The target is an ABM domain-containing protein from bacteria.

Target sequence: MAIRLIVTITAAPGKGAELAEAYKARCLEVMKEPGCEQFEVSQSVVNPDKLAILERWTDQGALDAHARLNSTRPPLRPELRAGATEREDYAYNRTR

Starting minibinder sequence: QNEKEEEEIKREIQRLVRLLREAVAPDPEAQRRFARIIQLYMNGKMSLSEFLEALRALYSAVNQ

Predicted complex (target, then binder):
Amino acid sequence: MAIRLIVTITAAPGKGAELAEAYKARCLEVMKEPGCEQFEVSQSVVNPDKLAILERWTDQGALDAHARLNSTRPPLRPELRAGATEREDYAYNRTR
Amino acid sequence: QNEKEEEEIKREIQRLVRLLREAVAPDPEAQRRFARIIQLYMNGKMSLSEFLEALRALYSAVNQ
């Protein structure tokens, strides 16, 4: 069963574009991980300081391996963030 | 009793604690979760391995 993640990140006031830019390298790095099908960061047009990360993983095992690998990475520019990170996990079939 | 394995876990815990202090700074909810994990371990409610895994899970969640 595939896993869809929607992660919402709030940037510090006026830092949305800079935070989005900082995510470019992380996106390329994560897309190389086994079972990662999508890791994309999008910036809200209504609130430029609000970012969404859209992730898709082939199964829970791949996502668990990502969590372990991610624990070895340095914090991604925490001074550019504000407030809580929100995350929703959806297990789903890819059939109609 | 495996002293070598325990020392590796302790080193990893020290590393994650340093990283977490930085990672949770902008996120009050994550700060509360971090403090709660520390409290559970210090009160004997978690094994060393459970503490490590809780720290890993929190760090991964805040360092997406």
């Amino acid at each position: 069963m595939a896993i869809r993640l929607i992660v919402t990140i709030t940037a510090a006031p006026g830092k949305g574009a800079e935070l989005a830019e900082a995510y470019k390298a992380r996106c390329l790095e994560v897309m190389k991980e086994p079972g990662c099908e999508q890791f994309e960061v999008s910036q809200s047009v209504v609130n430029p300081d609000k970012l969404a990360i859209l992730e898709r993983w082939t199964d829970q095992g791949a996502l668990d391996a990502h969590a372990r690998l991610n624990s070895t990475r340095p914090p991604l520019r925490p001074e550019l963030r504000a407030g809580a990170t929100e995350r929703e996990d959806y297990a789903y079939n890819r059939t109609r | 009793q495996n002293e070598k394995e325990e020392e590796e876990i302790k080193r990893e815990i020290q590393r994650l604690v340093r990283l977490l202090r930085e990672a949770v700074a902008p996120d009050p909810e994550a700060q509360r979760r971090f403090a709660r994990i520390i409290q559970l371990y210090m009160n004997g409610k978690m094994s060393l391995s459970e503490f490590l895994e809780a720290l890993r899970a929190l760090y991964s969640a805040v360092n997406q």

All structures, and the effect of every change, are computed predictions rather than measurements.

In the first round, changing the binder's Asn63 to Gln is predicted to weaken binding. This lengthens an amide side chain in the C-terminal tail by one carbon. Neither version can be placed reliably on the target, so no contact explains the loss. The starting design remains the template, the best design so far, on which each round builds.

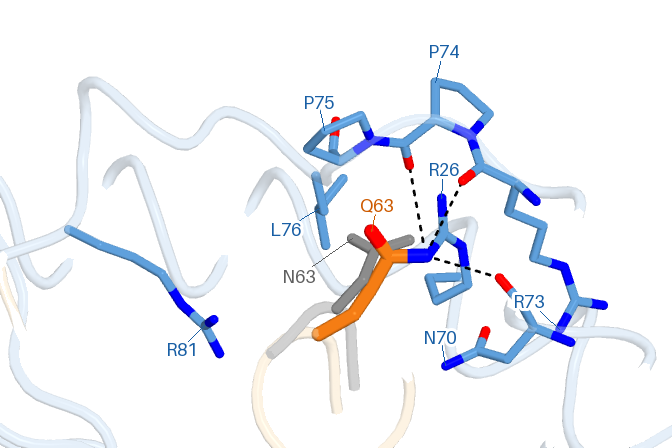
Asn63 to Gln, with the old side chain in gray, the new one in orange, and target residues including Asn70, Pro75 and Leu76 in blue. Throughout, dashed lines are the polar contacts of just the one model drawn; the text follows the consensus of the predictions, so the two can differ.

Carrying Asp27 to Gly in a loop and Ala61 to Ile in helix 3, the binder is about unchanged from the template in predicted binding. One change adds flexibility and the other hydrophobic bulk, but the pose stays uncertain. Neither is kept.

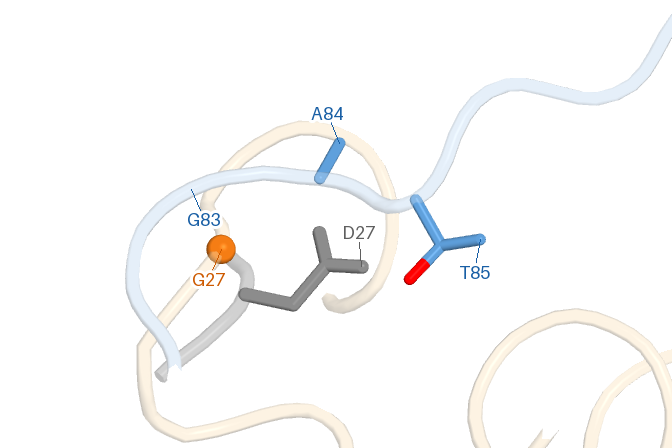
Asp27 to Gly, with target Gly83, Ala84 and Thr85.

In this model, Tyr59 to Phe appears to leave the binder worse at binding the target. The helix 3 ring loses its hydroxyl, though without a dependable pose we cannot name a lost partner. Tyr59 stays.

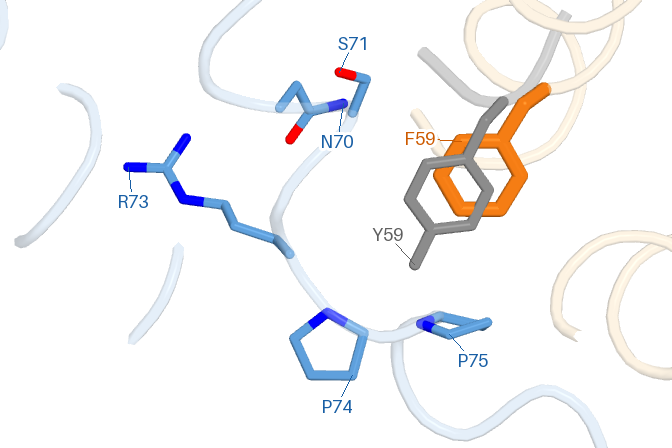
Tyr59 to Phe, with target Asn70, Ser71 and Arg73.

Predicted binding after Asp27 to Thr and Ser60 to Tyr deteriorates. The loop loses a charge and helix 3 gains a large ring. With the placement still unresolved, neither can be singled out, and both are dropped.

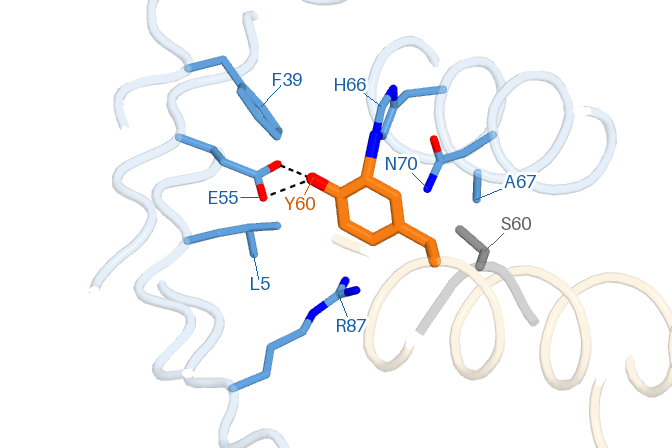
Ser60 to Tyr, with target Phe39, His66, Ala67 and Arg87.

Glu29 to Tyr in helix 2, together with Gln64 to Asn at the C-terminus, is expected to weaken binding. Again there are no trustworthy contacts to interpret, and the template stands.

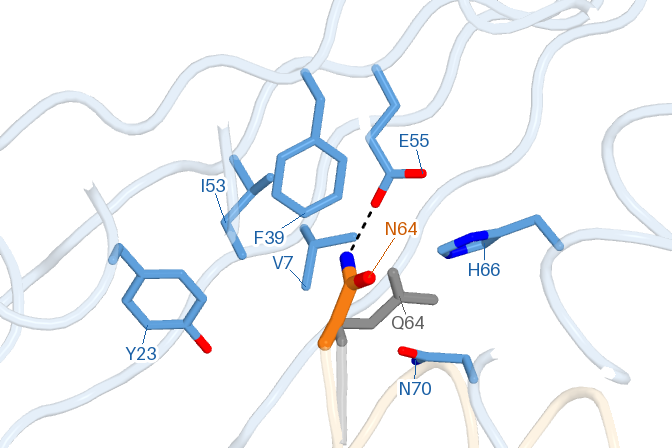
Gln64 to Asn, with target Val7, Tyr23 and Ile53.

With Pro26 to Gln, the binder roughly matches the template in modelled binding. Removing proline's constraint on this loop does not settle the binder onto the target, so Pro26 stays.

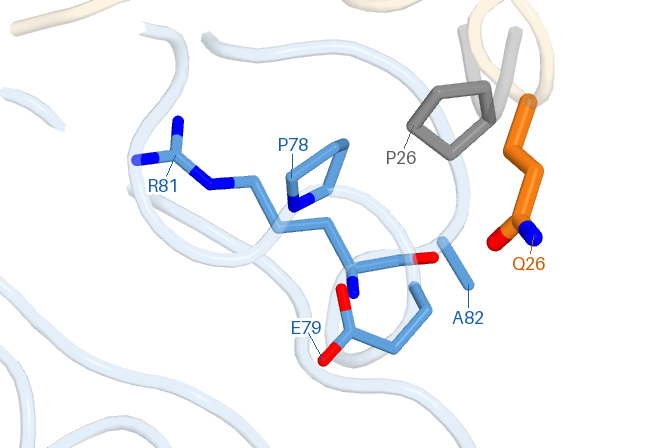
Pro26 to Gln, with target Pro78, Glu79, Arg81 and Ala82.

In the prediction, Gln64 to Pro appears to make the binder far better at binding the target. A well-defined pose emerges where there was none. Pro64 rests against target Val7 and Ile53, both on strands, while its backbone hydrogen-bonds to target Tyr23 and Arg26 on a helix. The compact, nonpolar ring plausibly fits this hydrophobic patch while holding the backbone in position for those bonds. This design becomes the template.

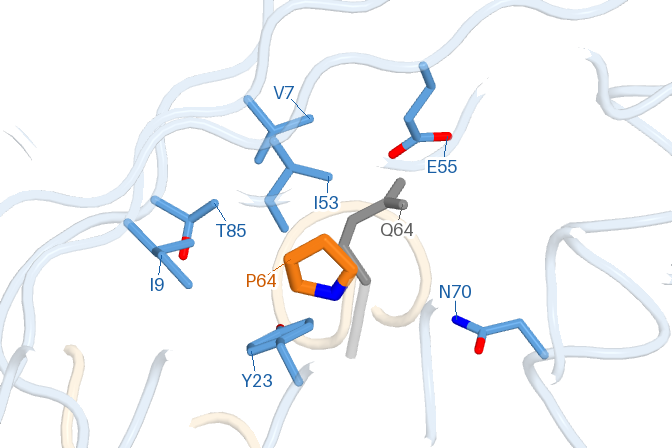
Gln64 to Pro, with target Val7, Ile9, Tyr23 and Ile53.

Computed binding after Pro64 to Leu deteriorates sharply. The defined pose disappears, including the contacts with target Val7, Ile53, Tyr23 and Arg26. Leucine is also nonpolar, so proline's shape or rigidity probably matters more than hydrophobicity alone. Pro64 is retained.

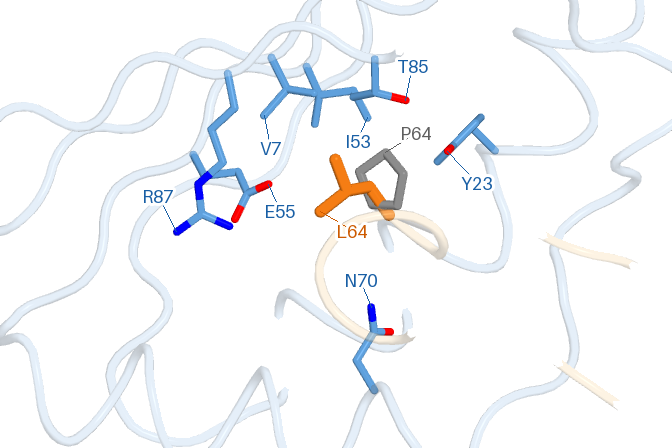
Pro64 to Leu, with target Val7, Tyr23 and Ile53.

Asp27 to Glu is predicted to weaken binding. In the template, this loop aspartate lies against target Gly83 and Ala84 and hydrogen-bonds to the backbone of target Thr85. Glutamate keeps the packing, bonds to the Thr85 side chain instead, and adds a salt bridge to target Arg81, while binder Pro64 gains contact with target Ile9. Extra contacts need not mean a better interface: the shorter side chain may simply fit this loop more comfortably. Asp27 stays.

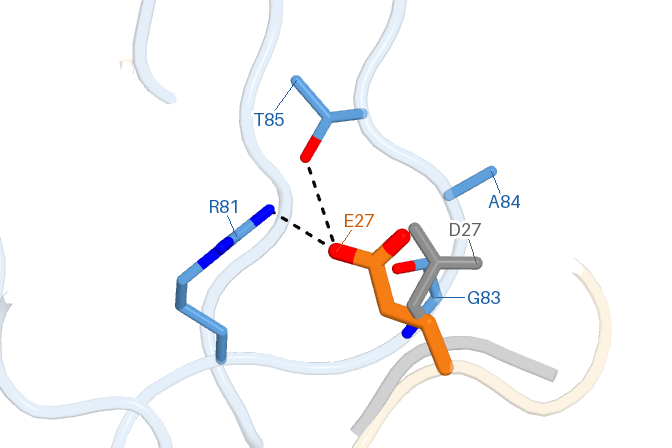
Asp27 to Glu, with target Arg81, Gly83, Ala84 and Thr85.

Carrying Ala61 to Ile, the binder improves on the template in predicted binding. Alanine only grazes target Thr85, whereas the larger, branched isoleucine packs against it, probably covering more nonpolar surface. The same change brought no gain alongside Asp27 to Gly, perhaps because there was then no settled interface to reinforce. Ile61 joins the template.

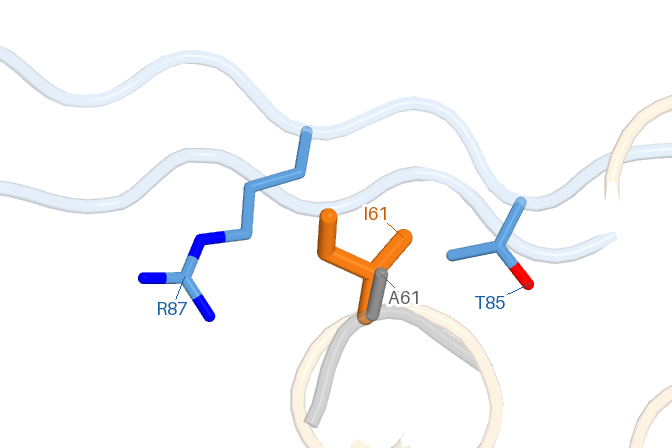
Ala61 to Ile, with target Thr85 and Arg87.

As modelled, Asp27 to Asn with Arg56 to Leu appears to leave the binder worse at binding the target. Asn27 trades aspartate's packing and its bond to target Thr85 for a hydrogen bond to the backbone of target Gly83. In helix 3, Arg56 lies against target Arg68, while Leu56 merely brushes target Ala67 and Ser71. Binder Pro26 also loses its hold on target Arg81 and Gly83, although it, Ile61 and Pro64 pick up other contacts. Either change could be responsible, and neither is kept.

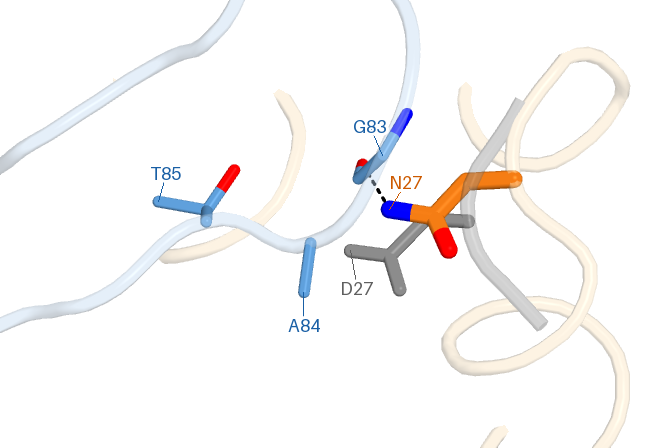
Asp27 to Asn, with target Gly83, Ala84 and Thr85.

Expected binding after Glu12 to Asn and Leu16 to Tyr, both in helix 1, remains comparable. Position 12 gives up its hydrogen bond to target Ser71, and tyrosine leans on that serine as leucine did. Nearby contacts reshuffle, with binder Leu19 gaining packing against Ser71 and binder Tyr59 losing it. Gains and losses may cancel, and the template is unchanged.

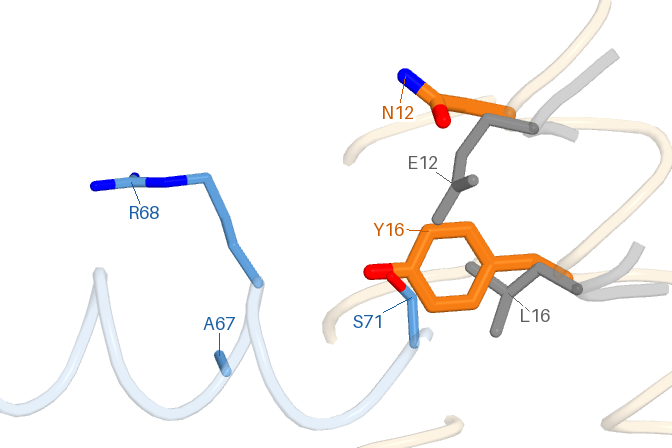
Leu16 to Tyr and Glu12 to Asn, with target Ala67, Arg68 and Ser71.

Arg15 to Gln with Leu19 to Phe, also in helix 1, is predicted to improve binding. Leucine only skims the target around Ser71 to Pro75, whereas phenylalanine sits against target Thr72, Arg73, Pro74 and Pro75. Arg15 has no lasting contact, and Gln15 just reaches target Ser71 and Thr72. Binder Asn63 loses a hydrogen bond to the backbone of target Pro74. Aromatic rings pack well against prolines, which offers a plausible explanation, but this round cannot separate the two changes. Both enter the template.

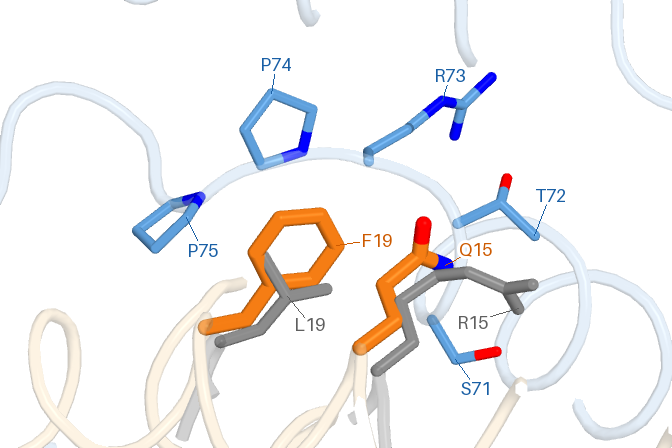
Leu19 to Phe and Arg15 to Gln, with target Ser71 through Pro75.

Carrying Pro26 to Gln, the binder is about level with this template in computed binding. Glutamine loses proline's contact with target Ala82 but preserves the packing against target Arg81 and the backbone-to-backbone hydrogen bond with target Gly83. That bond uses no side-chain atoms, which may explain the tolerance. Pro26 stays.

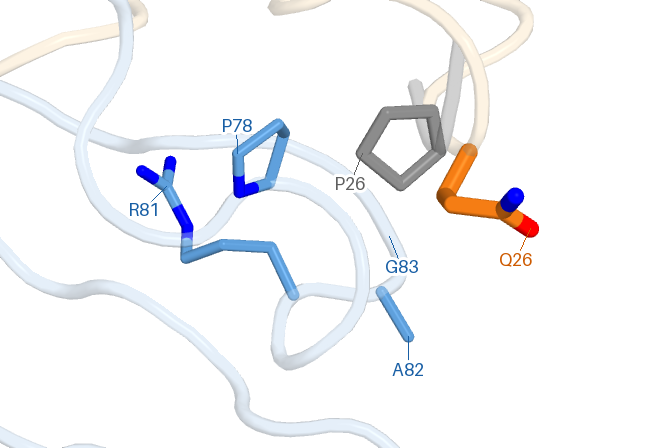
Pro26 to Gln, with target Pro78, Arg81, Ala82 and Gly83.

In this model, Phe19 to Tyr with Asp27 to Gln appears to make the binder worse at binding the target. Of phenylalanine's contacts along target Thr72 to Pro75, tyrosine retains only Pro75. Gln27 keeps the bond to the backbone of target Thr85 but no longer packs against Gly83. Binder Leu16, Ala23 and Pro26 lose packing too, suggesting a shifted pose. The added hydroxyl, the longer neutral loop residue, or both could be the cause. Both changes are discarded.

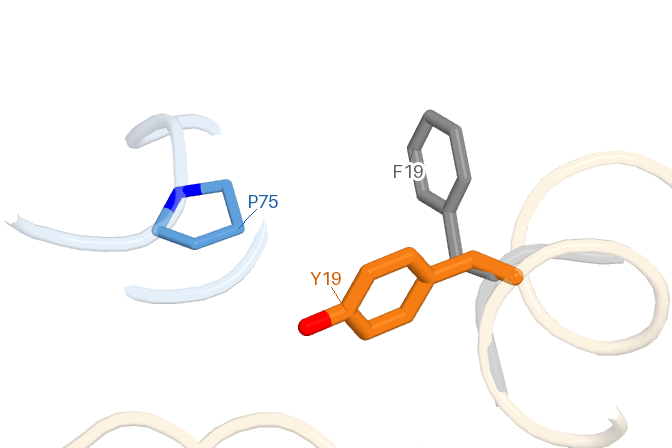
Phe19 to Tyr beside target Pro75, with the old binder laid onto the new pose.

Predicted binding after Gln1 to Leu and Glu12 to Gln improves. The N-terminal residue makes no persistent target contact in either form, and Gln12 gives up glutamate's hydrogen bond to target Ser71. The contacts do not explain the gain, and neither change can be credited alone. Both are kept.

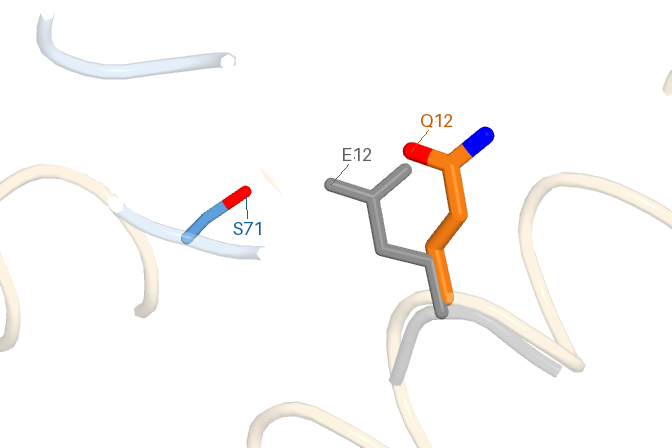
Glu12 to Gln, with target Ser71.

The best design overall combines Gln1 to Leu, Glu12 to Gln, Arg15 to Gln, Leu19 to Phe, Ala61 to Ile and Gln64 to Pro. It has a confidently modelled interface and is predicted to bind far better than the start.

Final sequence: LNEKEEEEIKRQIQQLVRFLREAVAPDPEAQRRFARIIQLYMNGKMSLSEFLEALRALYSIVNP

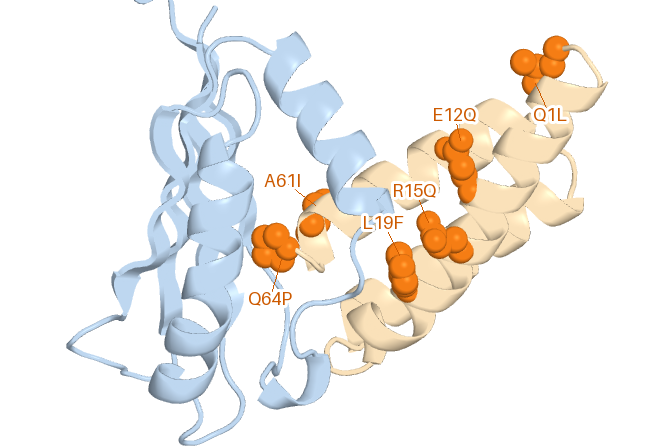
The whole final complex, with the target in pale blue, the binder in pale orange, and side chains that differ from the start as orange spheres.

Against this target, the predictions favor above all a proline at binder position 64, its ring against target Val7 and Ile53 and its backbone bonded to target Tyr23 and Arg26. The preceding binder residues support it through hydrogen bonds: Tyr59 to target Arg73, Val62 to target Arg81, and Asn63 to target Asn70 and Leu76. At position 61, a branched hydrophobic side chain is favored for packing against target Thr85.

In helix 1, the favored face is nonpolar, with Leu16 against target Ser71, Phe19 across target Thr72 to Pro75, and Ala23 against Pro75. Neutral glutamines at 12 and 15 accompany it, though they and Phe19 were introduced only in paired changes. In the binder's loop, the predictions favor a short, acidic Asp27 beside target Gly83 and Ala84, while position 26 accepts proline or glutamine.

They disfavor leucine or glutamine at 64 and glutamate at 27, even with its added salt bridge. Tyrosine at 19, amides at 27 and leucine in place of Arg56 also look unfavorable, with less certainty because each came with a second change. Phenylalanine at 59 and glutamine at 63 fare worse too, but were tried only before the binder had a defined pose.